Engineer: The target is a phage-associated protein from Neisseria, possibly a single domain of it, and the binder is a 67-residue helical minibinder.

Target sequence: MNRAALFNRYPEWIIGQDGASRFITHCRYPRLIAKIHRQTDGECPGRHYRHSENGITLYDFIFFDGKPADEARFAAILTETCRRAVKKICETK

Starting binder: SEEERVAEQARSIARSLIKEAGSVEALLRRLQENIEAFLAEVVRRYKISREIAIEALTYIIVFLAEQ

A model of the two together, with the target as the first chain:
Amino acid sequence: MNRAALFNRYPEWIIGQDGASRFITHCRYPRLIAKIHRQTDGECPGRHYRHSENGITLYDFIFFDGKPADEARFAAILTETCRRAVKKICETK
Amino acid sequence: SEEERVAEQARSIARSLIKEAGSVEALLRRLQENIEAFLAEVVRRYKISREIAIEALTYIIVFLAEQ
Repeated sequence: MNRAALFNRYPEWIIGQDGASRFITHCRYPRLIAKIHRQTDGECPGRHYRHSENGITLYDFIFFDGKPADEARFAAILTETCRRAVKKICETK
Repeated sequence: SEEERVAEQARSIARSLIKEAGSVEALLRRLQENIEAFLAEVVRRYKISREIAIEALTYIIVFLAEQ
């Protein structure tokens, strides 16, 4: 089975919504899911791995390829994920 | 195509897992408790590779975006 074909079928970053909950996923390495909280919606309910930028807080990260041990790489992933969530929310209103 | 059919399989698995957990949040909470044990259970239940199981779980959000 050619796994590269599955990755070609989906965008690298995807936002979904289930009721009031929003999620962002990274479909390529490092594969992750995180919950999205808009600061204008009140206090973040977050429990794990909070990261905030530009009015958005990501929380409850799940890392399918393991959490990066290198702190700089970990921080960059959190930052990039948050920036992508902000960009996509502004684009998809 | 065959790639599209495999993607449909991953979507079907994701929907089934969401229904069993009761919500996406409940499913993700179970994943956070023990991701390796959960992935092993998915692999065993659906007779798929670990990579397909991860892809199915990352595609949970794809289902939500497509609704």

What is the site like?

Analyst: It is a hydrophobic surface that includes target Phe23, Ile33, Ile62 and Phe64, bordered by the charged Arg3, Asp18, Arg31, Lys35 and Asp60. The binder covers it mainly with helices 2 and 4. All structures and binding effects described here are computed predictions, with nothing measured.

Engineer: What does the variant L28F/I35Y/V62I do?

Analyst: It is predicted to be neutral, so the starting design remains the running best. Binder Phe28 keeps the leucine's contacts and adds target Lys35 and Asp60, while Tyr35 gains a hydrogen bond to the backbone of target Phe64. The pose shifts, and binder residue 62 moves from target Ile14 to Tyr10. Contacts lost elsewhere may offset the gains.

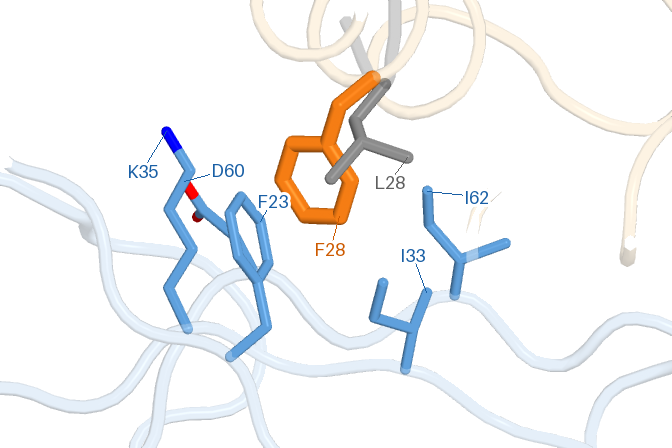
L28F, with the old side chain gray, the new one orange, and target Phe23, Ile33, Lys35, Asp60 and Ile62 blue. The close-ups each come from a single predicted structure, whose polar contacts are dashed; the discussion ignores those that don't recur across predictions.

Engineer: How about E3D/I61V/L64F?

Analyst: The modelled interface is about as good as before. Binder Asp3 meets target Leu6, and binder Phe64 lies against target Gln17 and Asp18. Binder residue 61 trades target Phe23 for Ile14, Ile15 and Thr25. The packing is redistributed to no evident advantage.

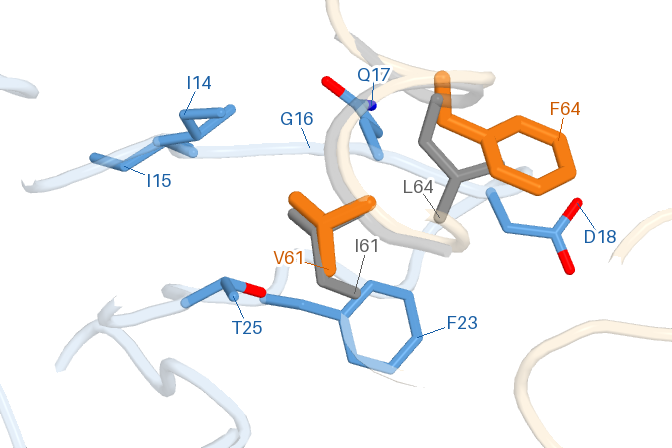
I61V/L64F beside target Ile14, Ile15, Gln17, Asp18, Phe23 and Thr25.

Engineer: And R11Y/L28T/I61W?

Analyst: This variant is inferior by the score. Binder Trp61 extends from target Phe23 to Thr25 and Ile33, but Thr28 only grazes the hydrophobic patch that leucine covers. A small polar side chain may suit that patch poorly. Binder residue 11 has no stable contact either way.

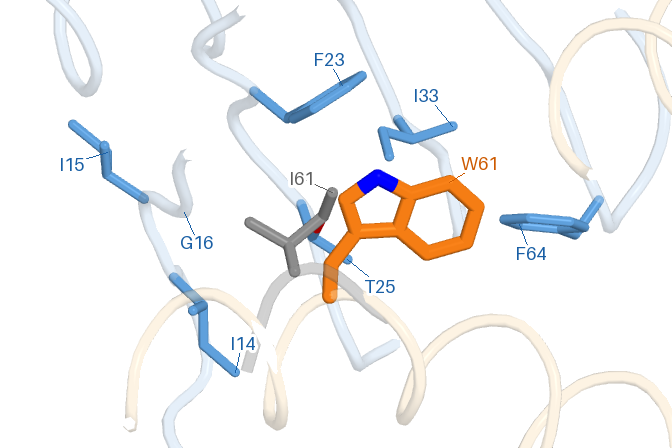
I61W among target Ile14, Phe23, Thr25, Ile33 and Phe64.

Engineer: What happens with Q32E/E51Q/L64Q?

Analyst: Predicted affinity falls sharply, and the binder cannot be placed reliably. In the running best, binder Gln32 touches target Asp60 and Glu51 pairs with target Arg31. Putting an acid beside Asp60 while removing that salt bridge could be costly, but there is no dependable structure to check.

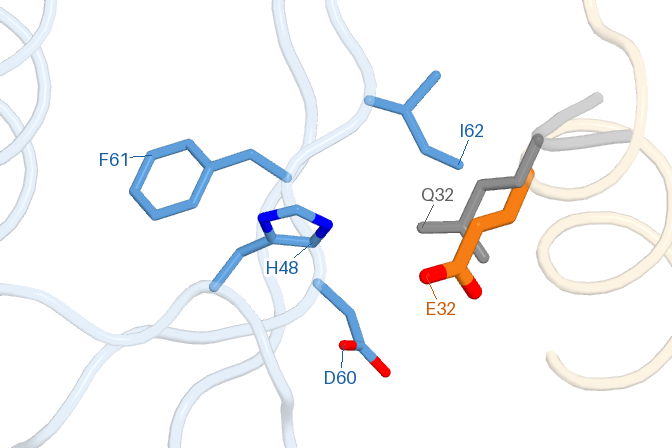
Q32E with target His48, Asp60, Phe61 and Ile62.

Engineer: How does E51M/I54R/V62A fare?

Analyst: Together the swaps are predicted to be harmless, with no gain. Binder Met51 gives up the salt bridge to target Arg31 and rests against Met1 and Arg3. In a shifted pose, binder Arg54 hydrogen-bonds to the backbone of target Phe64, and Ala62 meets target Tyr10. That salt bridge seems replaceable.

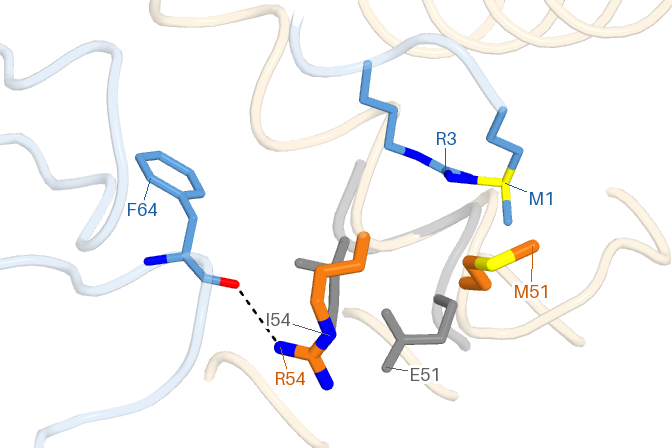
E51M/I54R near target Met1, Arg3 and Phe64, with the old binder overlaid on the new pose.

Engineer: What about S1R/A7L/I52W?

Analyst: Predicted affinity hardly moves. Binder Leu7 reaches target Leu6 and Tyr10, and Trp52 covers target Arg3 and Phe7, where the old side chains make only glancing contact. Binder Arg1 finds no lasting partner. Added contact at this edge is apparently not enough.

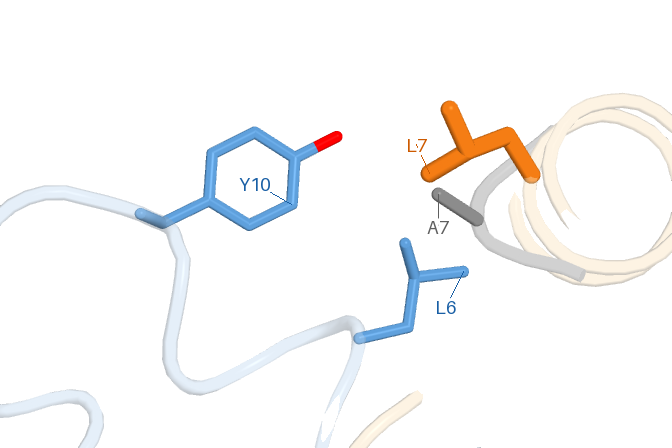
A7L beside target Leu6 and Tyr10.

Engineer: And E4Q/V24S/E55D?

Analyst: The modelled interface deteriorates. Binder Ser24 hydrogen-bonds to target Asp18, and Asp55 pairs with target Arg31 as well as Arg3, while binder Gln4 stays clear. However, both interface swaps surrender nonpolar contacts, and binder Leu28 loses target Ile33 and Ile62. The polar gains may not repay the lost packing.

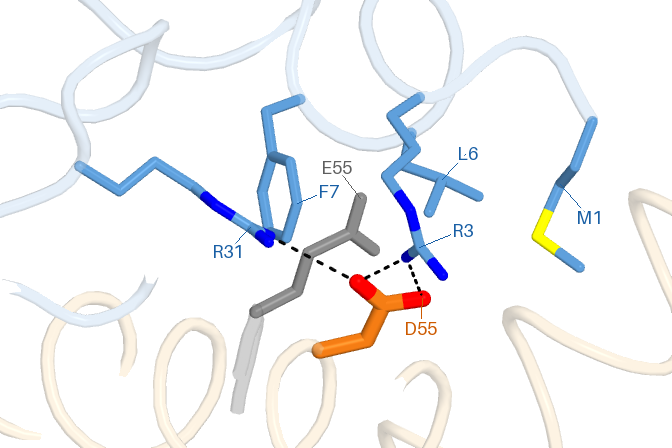
E55D among target Met1, Arg3, Leu6, Phe7 and Arg31.

Engineer: What does L28F/I35Y/E51Q do?

Analyst: The modelled interface improves, and this becomes the running best. Binder Phe28 again spreads to target Lys35 and Asp60, and Tyr35 bonds to the backbone of target Phe64, which an isoleucine side chain cannot do. Binder Gln51 hydrogen-bonds to target Arg3, while Glu55 takes over the salt bridge to target Arg31. The same aromatic pair is neutral alongside V62I, so the difference could come from adding Gln51, keeping Val62, or both.

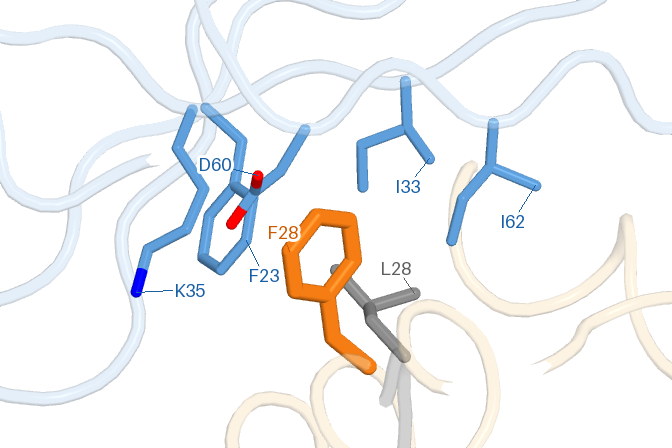
L28F with target Phe23, Ile33, Lys35, Asp60 and Ile62.

Engineer: On that background, what about Q32D/R50G/V62P?

Analyst: It is predicted to be strongly deleterious, and no trustworthy pose emerges. Binder residue 32, a neighbour of target Asp60, again becomes acidic. Glycine and proline could also destabilise helix 4, where binder Val62 otherwise rests on target Phe7 and Tyr10.

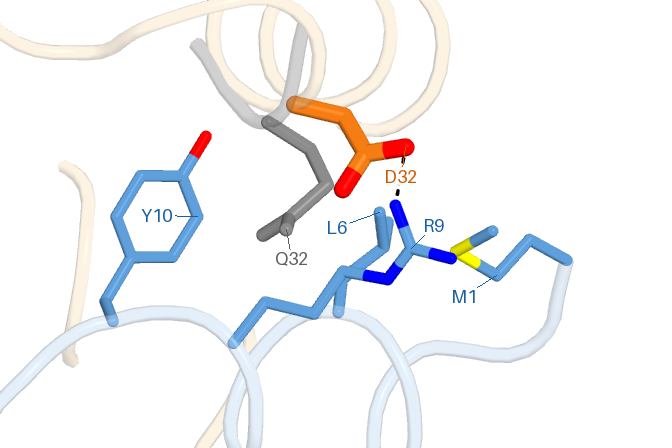
Q32D with target Met1, Leu6, Arg9 and Tyr10, the old binder overlaid on the new pose.

Engineer: How does E3Q/Q51M/I54E compare?

Analyst: It is far inferior by the score. Binder Glu54 leaves target Phe64 for salt bridges with Arg3 and Arg31, Met51 loses the hydrogen bond to target Arg3, and binder Gln3 remains marginal. Binder Tyr35 also loses its backbone bond, and Glu55 its salt bridge. The new charge pairs may displace more useful interactions.

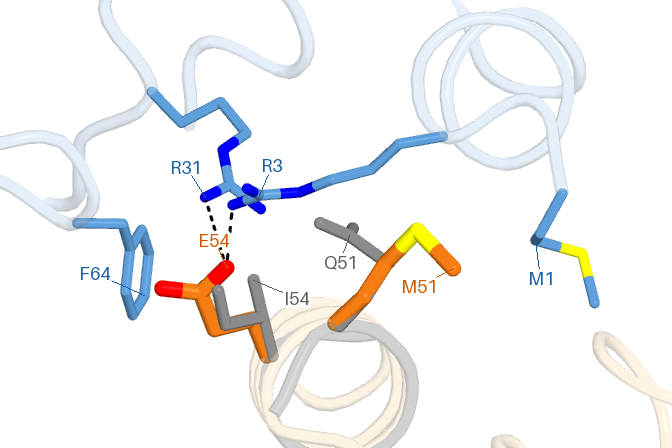
I54E/Q51M near target Met1, Arg3, Arg31 and Phe64, with the old binder overlaid on the new pose.

Engineer: And F28W/Q51V/L57Y?

Analyst: Predicted affinity falls steeply, leaving the binder's placement uncertain. Binder Phe28 and Leu57 already sit against the target's hydrophobic surface, so larger rings might crowd it, and Val51 cannot keep the hydrogen bond to target Arg3. Both explanations are conjecture.

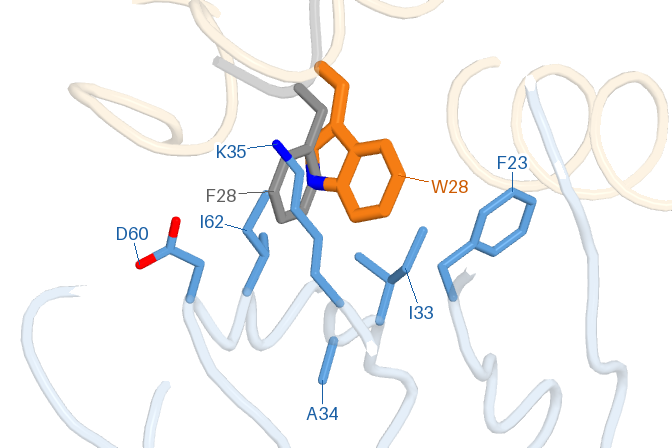
F28W with target Phe23, Ile33, Lys35, Asp60 and Ile62.

Engineer: What happens with Q32R/L57V/T58I?

Analyst: Predicted affinity rises greatly, making this the running best. Where binder Gln32 touches only target Asp60, Arg32 also lies along Ile33, Lys35 and Ile62 and hydrogen-bonds to the Asp60 backbone. Its long chain and positive tip plausibly suit a greasy patch next to an acid. Binder Val57 and Ile58 stay on target Phe64, with Ile58 exchanging target Phe7 and Arg31 for Tyr10. The pose shifts, and binder Arg29 gains a salt bridge to target Asp18. No single swap can take the credit.

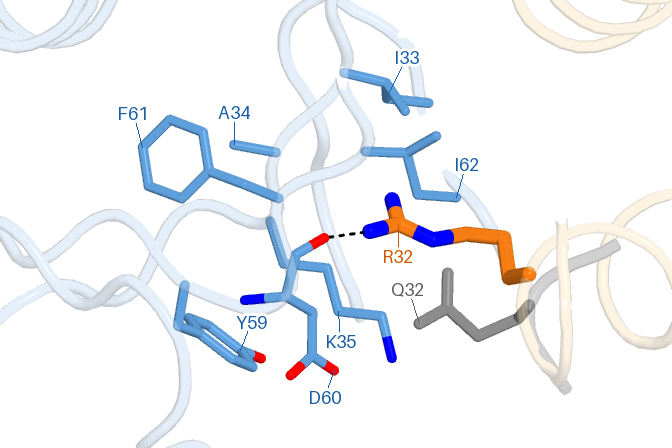
Q32R near target Ile33, Lys35, Asp60 and Ile62, with the old binder overlaid on the new pose.

Engineer: From there, what does R29N/Y59M/I61Y do?

Analyst: The combination is predicted to be harmful. Binder Asn29 cannot keep the salt bridge to target Asp18, and Tyr61 lacks the isoleucine's contact with target Phe64. Binder Met59 settles against target Phe7 and Tyr10, which apparently does not compensate.

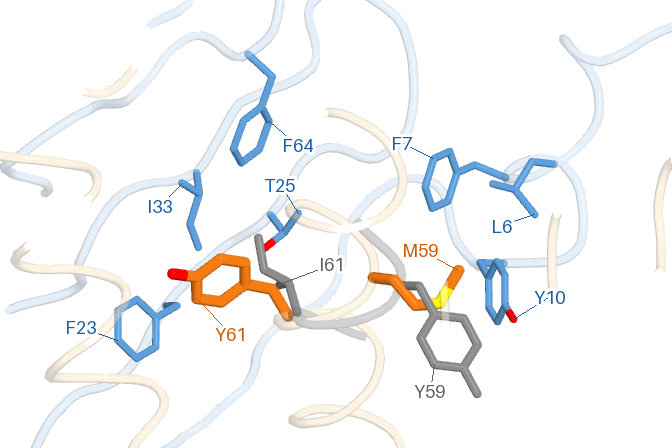
I61Y/Y59M among target Phe7, Tyr10, Phe23, Thr25, Ile33 and Phe64.

Engineer: How about A7R/R29K/I58T?

Analyst: Predicted affinity falls. Binder Lys29 keeps the positive charge yet loses target Asp18, and Thr58 returns from target Tyr10 to Phe7 and Arg31. Binder residue 7 moves from target Arg9 to Leu6. The pose shifts and binder Arg32 loses its backbone bond, so the cost may be spread across the interface.

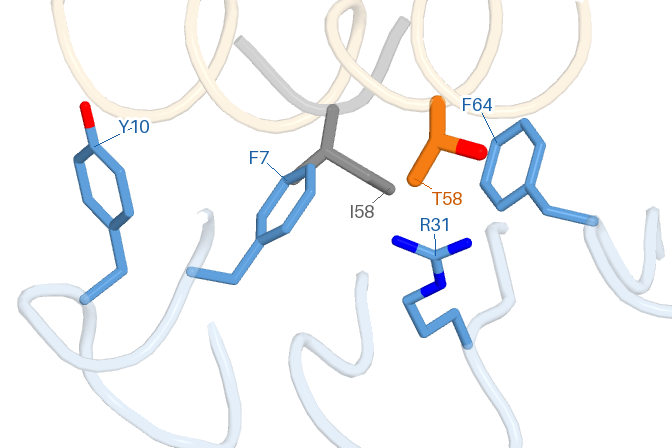
I58T beside target Phe7, Tyr10, Arg31 and Phe64.

Engineer: And F28L/R29K/R32D?

Analyst: The modelled interface deteriorates severely. Binder Leu28 only brushes the surface that phenylalanine covers, and Lys29 again has no stable partner. Binder Asp32 pairs with target Lys35 but sits close to the negative Asp60 and loses Ile33 and Ile62. Repulsion and thinner packing probably both contribute.

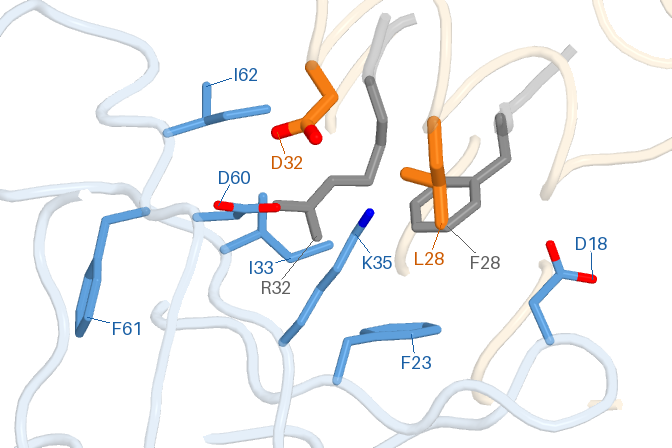
R32D/F28L with target Asp18, Phe23, Ile33, Lys35, Asp60 and Ile62.

Engineer: What about F28P/I58V/L64I?

Analyst: By the score, it is far inferior. Binder Pro28 loses target Phe23 and Ile33 and may distort helix 2, where Arg29 loses its salt bridge and Arg32 its backbone bond. Binder Val58 trades target Tyr10 for Phe7, while Ile64 stays on target Phe23.

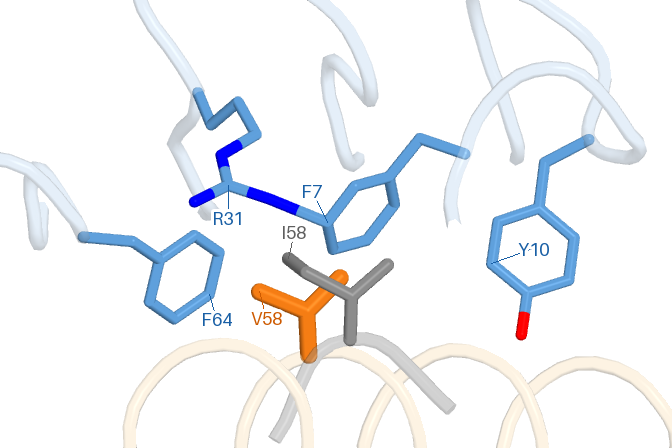
I58V beside target Phe7, Tyr10, Arg31 and Phe64.

Engineer: How does E3V/V57L/A65L fare?

Analyst: It is predicted to be very harmful. Binder Leu65 adds target Ile14 and Gly16, but Leu57 comes away from target Phe64 and Val3 scarcely reaches target Leu6. The pose shifts, breaking binder Arg29's salt bridge. Extra bulk on helix 4 may push the binder out of position.

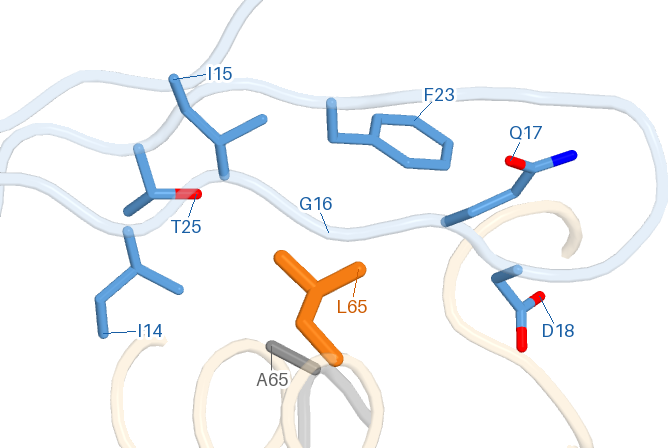
A65L among target Ile14, Gly16, Asp18, Phe23 and Thr25.

Engineer: And F28Y/Y59L/I61V?

Analyst: There is a large fall in predicted affinity. Binder Tyr28 hydrogen-bonds to the backbones of target Ile33 and Asp60, but in the shifted pose binder Arg32 loses its own bond to Asp60, and Arg29 its salt bridge. The hydroxyl may compete with Arg32. Binder Leu59 settles on target Tyr10, while Val61 exchanges target Phe64 for Ile14.

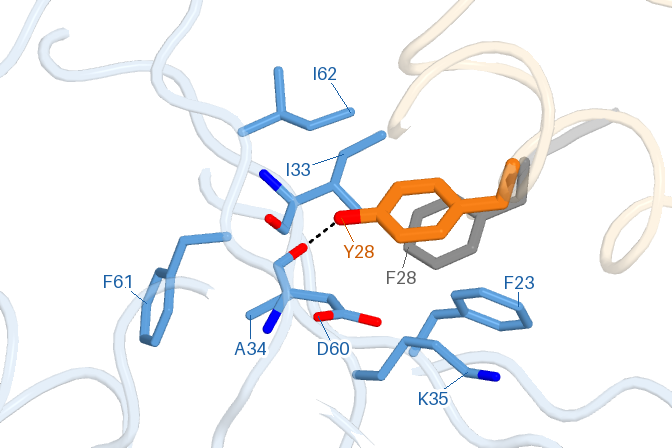
F28Y near target Phe23, Ile33, Lys35, Asp60 and Ile62, with the old binder overlaid on the new pose.

Engineer: What does V6A/E25H/Y35E do?

Analyst: The variant is predicted to be deleterious. Binder Glu35 still touches target Ile62 but loses both the packing and the backbone bond with Phe64. Binder Ala6 and His25 only skim the target, so losing the tyrosine is the likeliest cause, though that swap is not isolated.

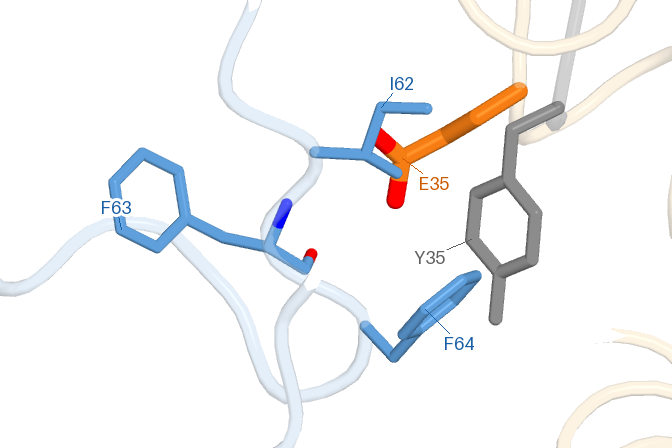
Y35E beside target Ile62, Phe63 and Phe64.

Engineer: Which design is best overall?

Analyst: The one combining L28F/I35Y/E51Q with Q32R/L57V/T58I. It is far superior to the start by the score, and its interface is predicted with confidence.

Final binder: SEEERVAEQARSIARSLIKEAGSVEALFRRLRENYEAFLAEVVRRYKISRQIAIEAVIYIIVFLAEQ

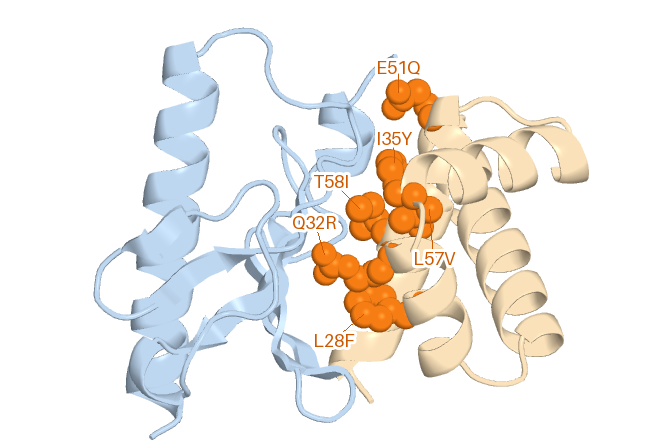
The final complex, with the target pale blue, the binder pale orange, and side chains that differ from the start as orange spheres.

Engineer: So what does this target want from a binder?

Analyst: The predictions favor close hydrophobic coverage, secured by polar bonds at its edges. Because the swaps come in groups, each preference is an inference. On the binder, Phe28 covers target Phe23 and Ile33, Arg29 pairs with target Asp18, and Arg32 and Tyr35 combine packing with bonds to the backbones of target Asp60 and Phe64, respectively.

Along binder helix 4, they favor compact nonpolar side chains: Ile54, Val57, Ile58 and Ile61 around target Phe64, Val62 against target Tyr10 and Ile14, and Leu64 and Ala65 on target Phe23. Binder Glu55 supplies an acid for target Arg31.

They disfavor variants with an acid at binder position 32, 35 or 54, proline within the contacting helices, or added bulk at 57 and 65. At 28, variants with smaller residues, tryptophan or tyrosine all trail the best phenylalanine design, and at 29, lysine does not reproduce arginine's salt bridge. Any new contact should be weighed against the ones it displaces.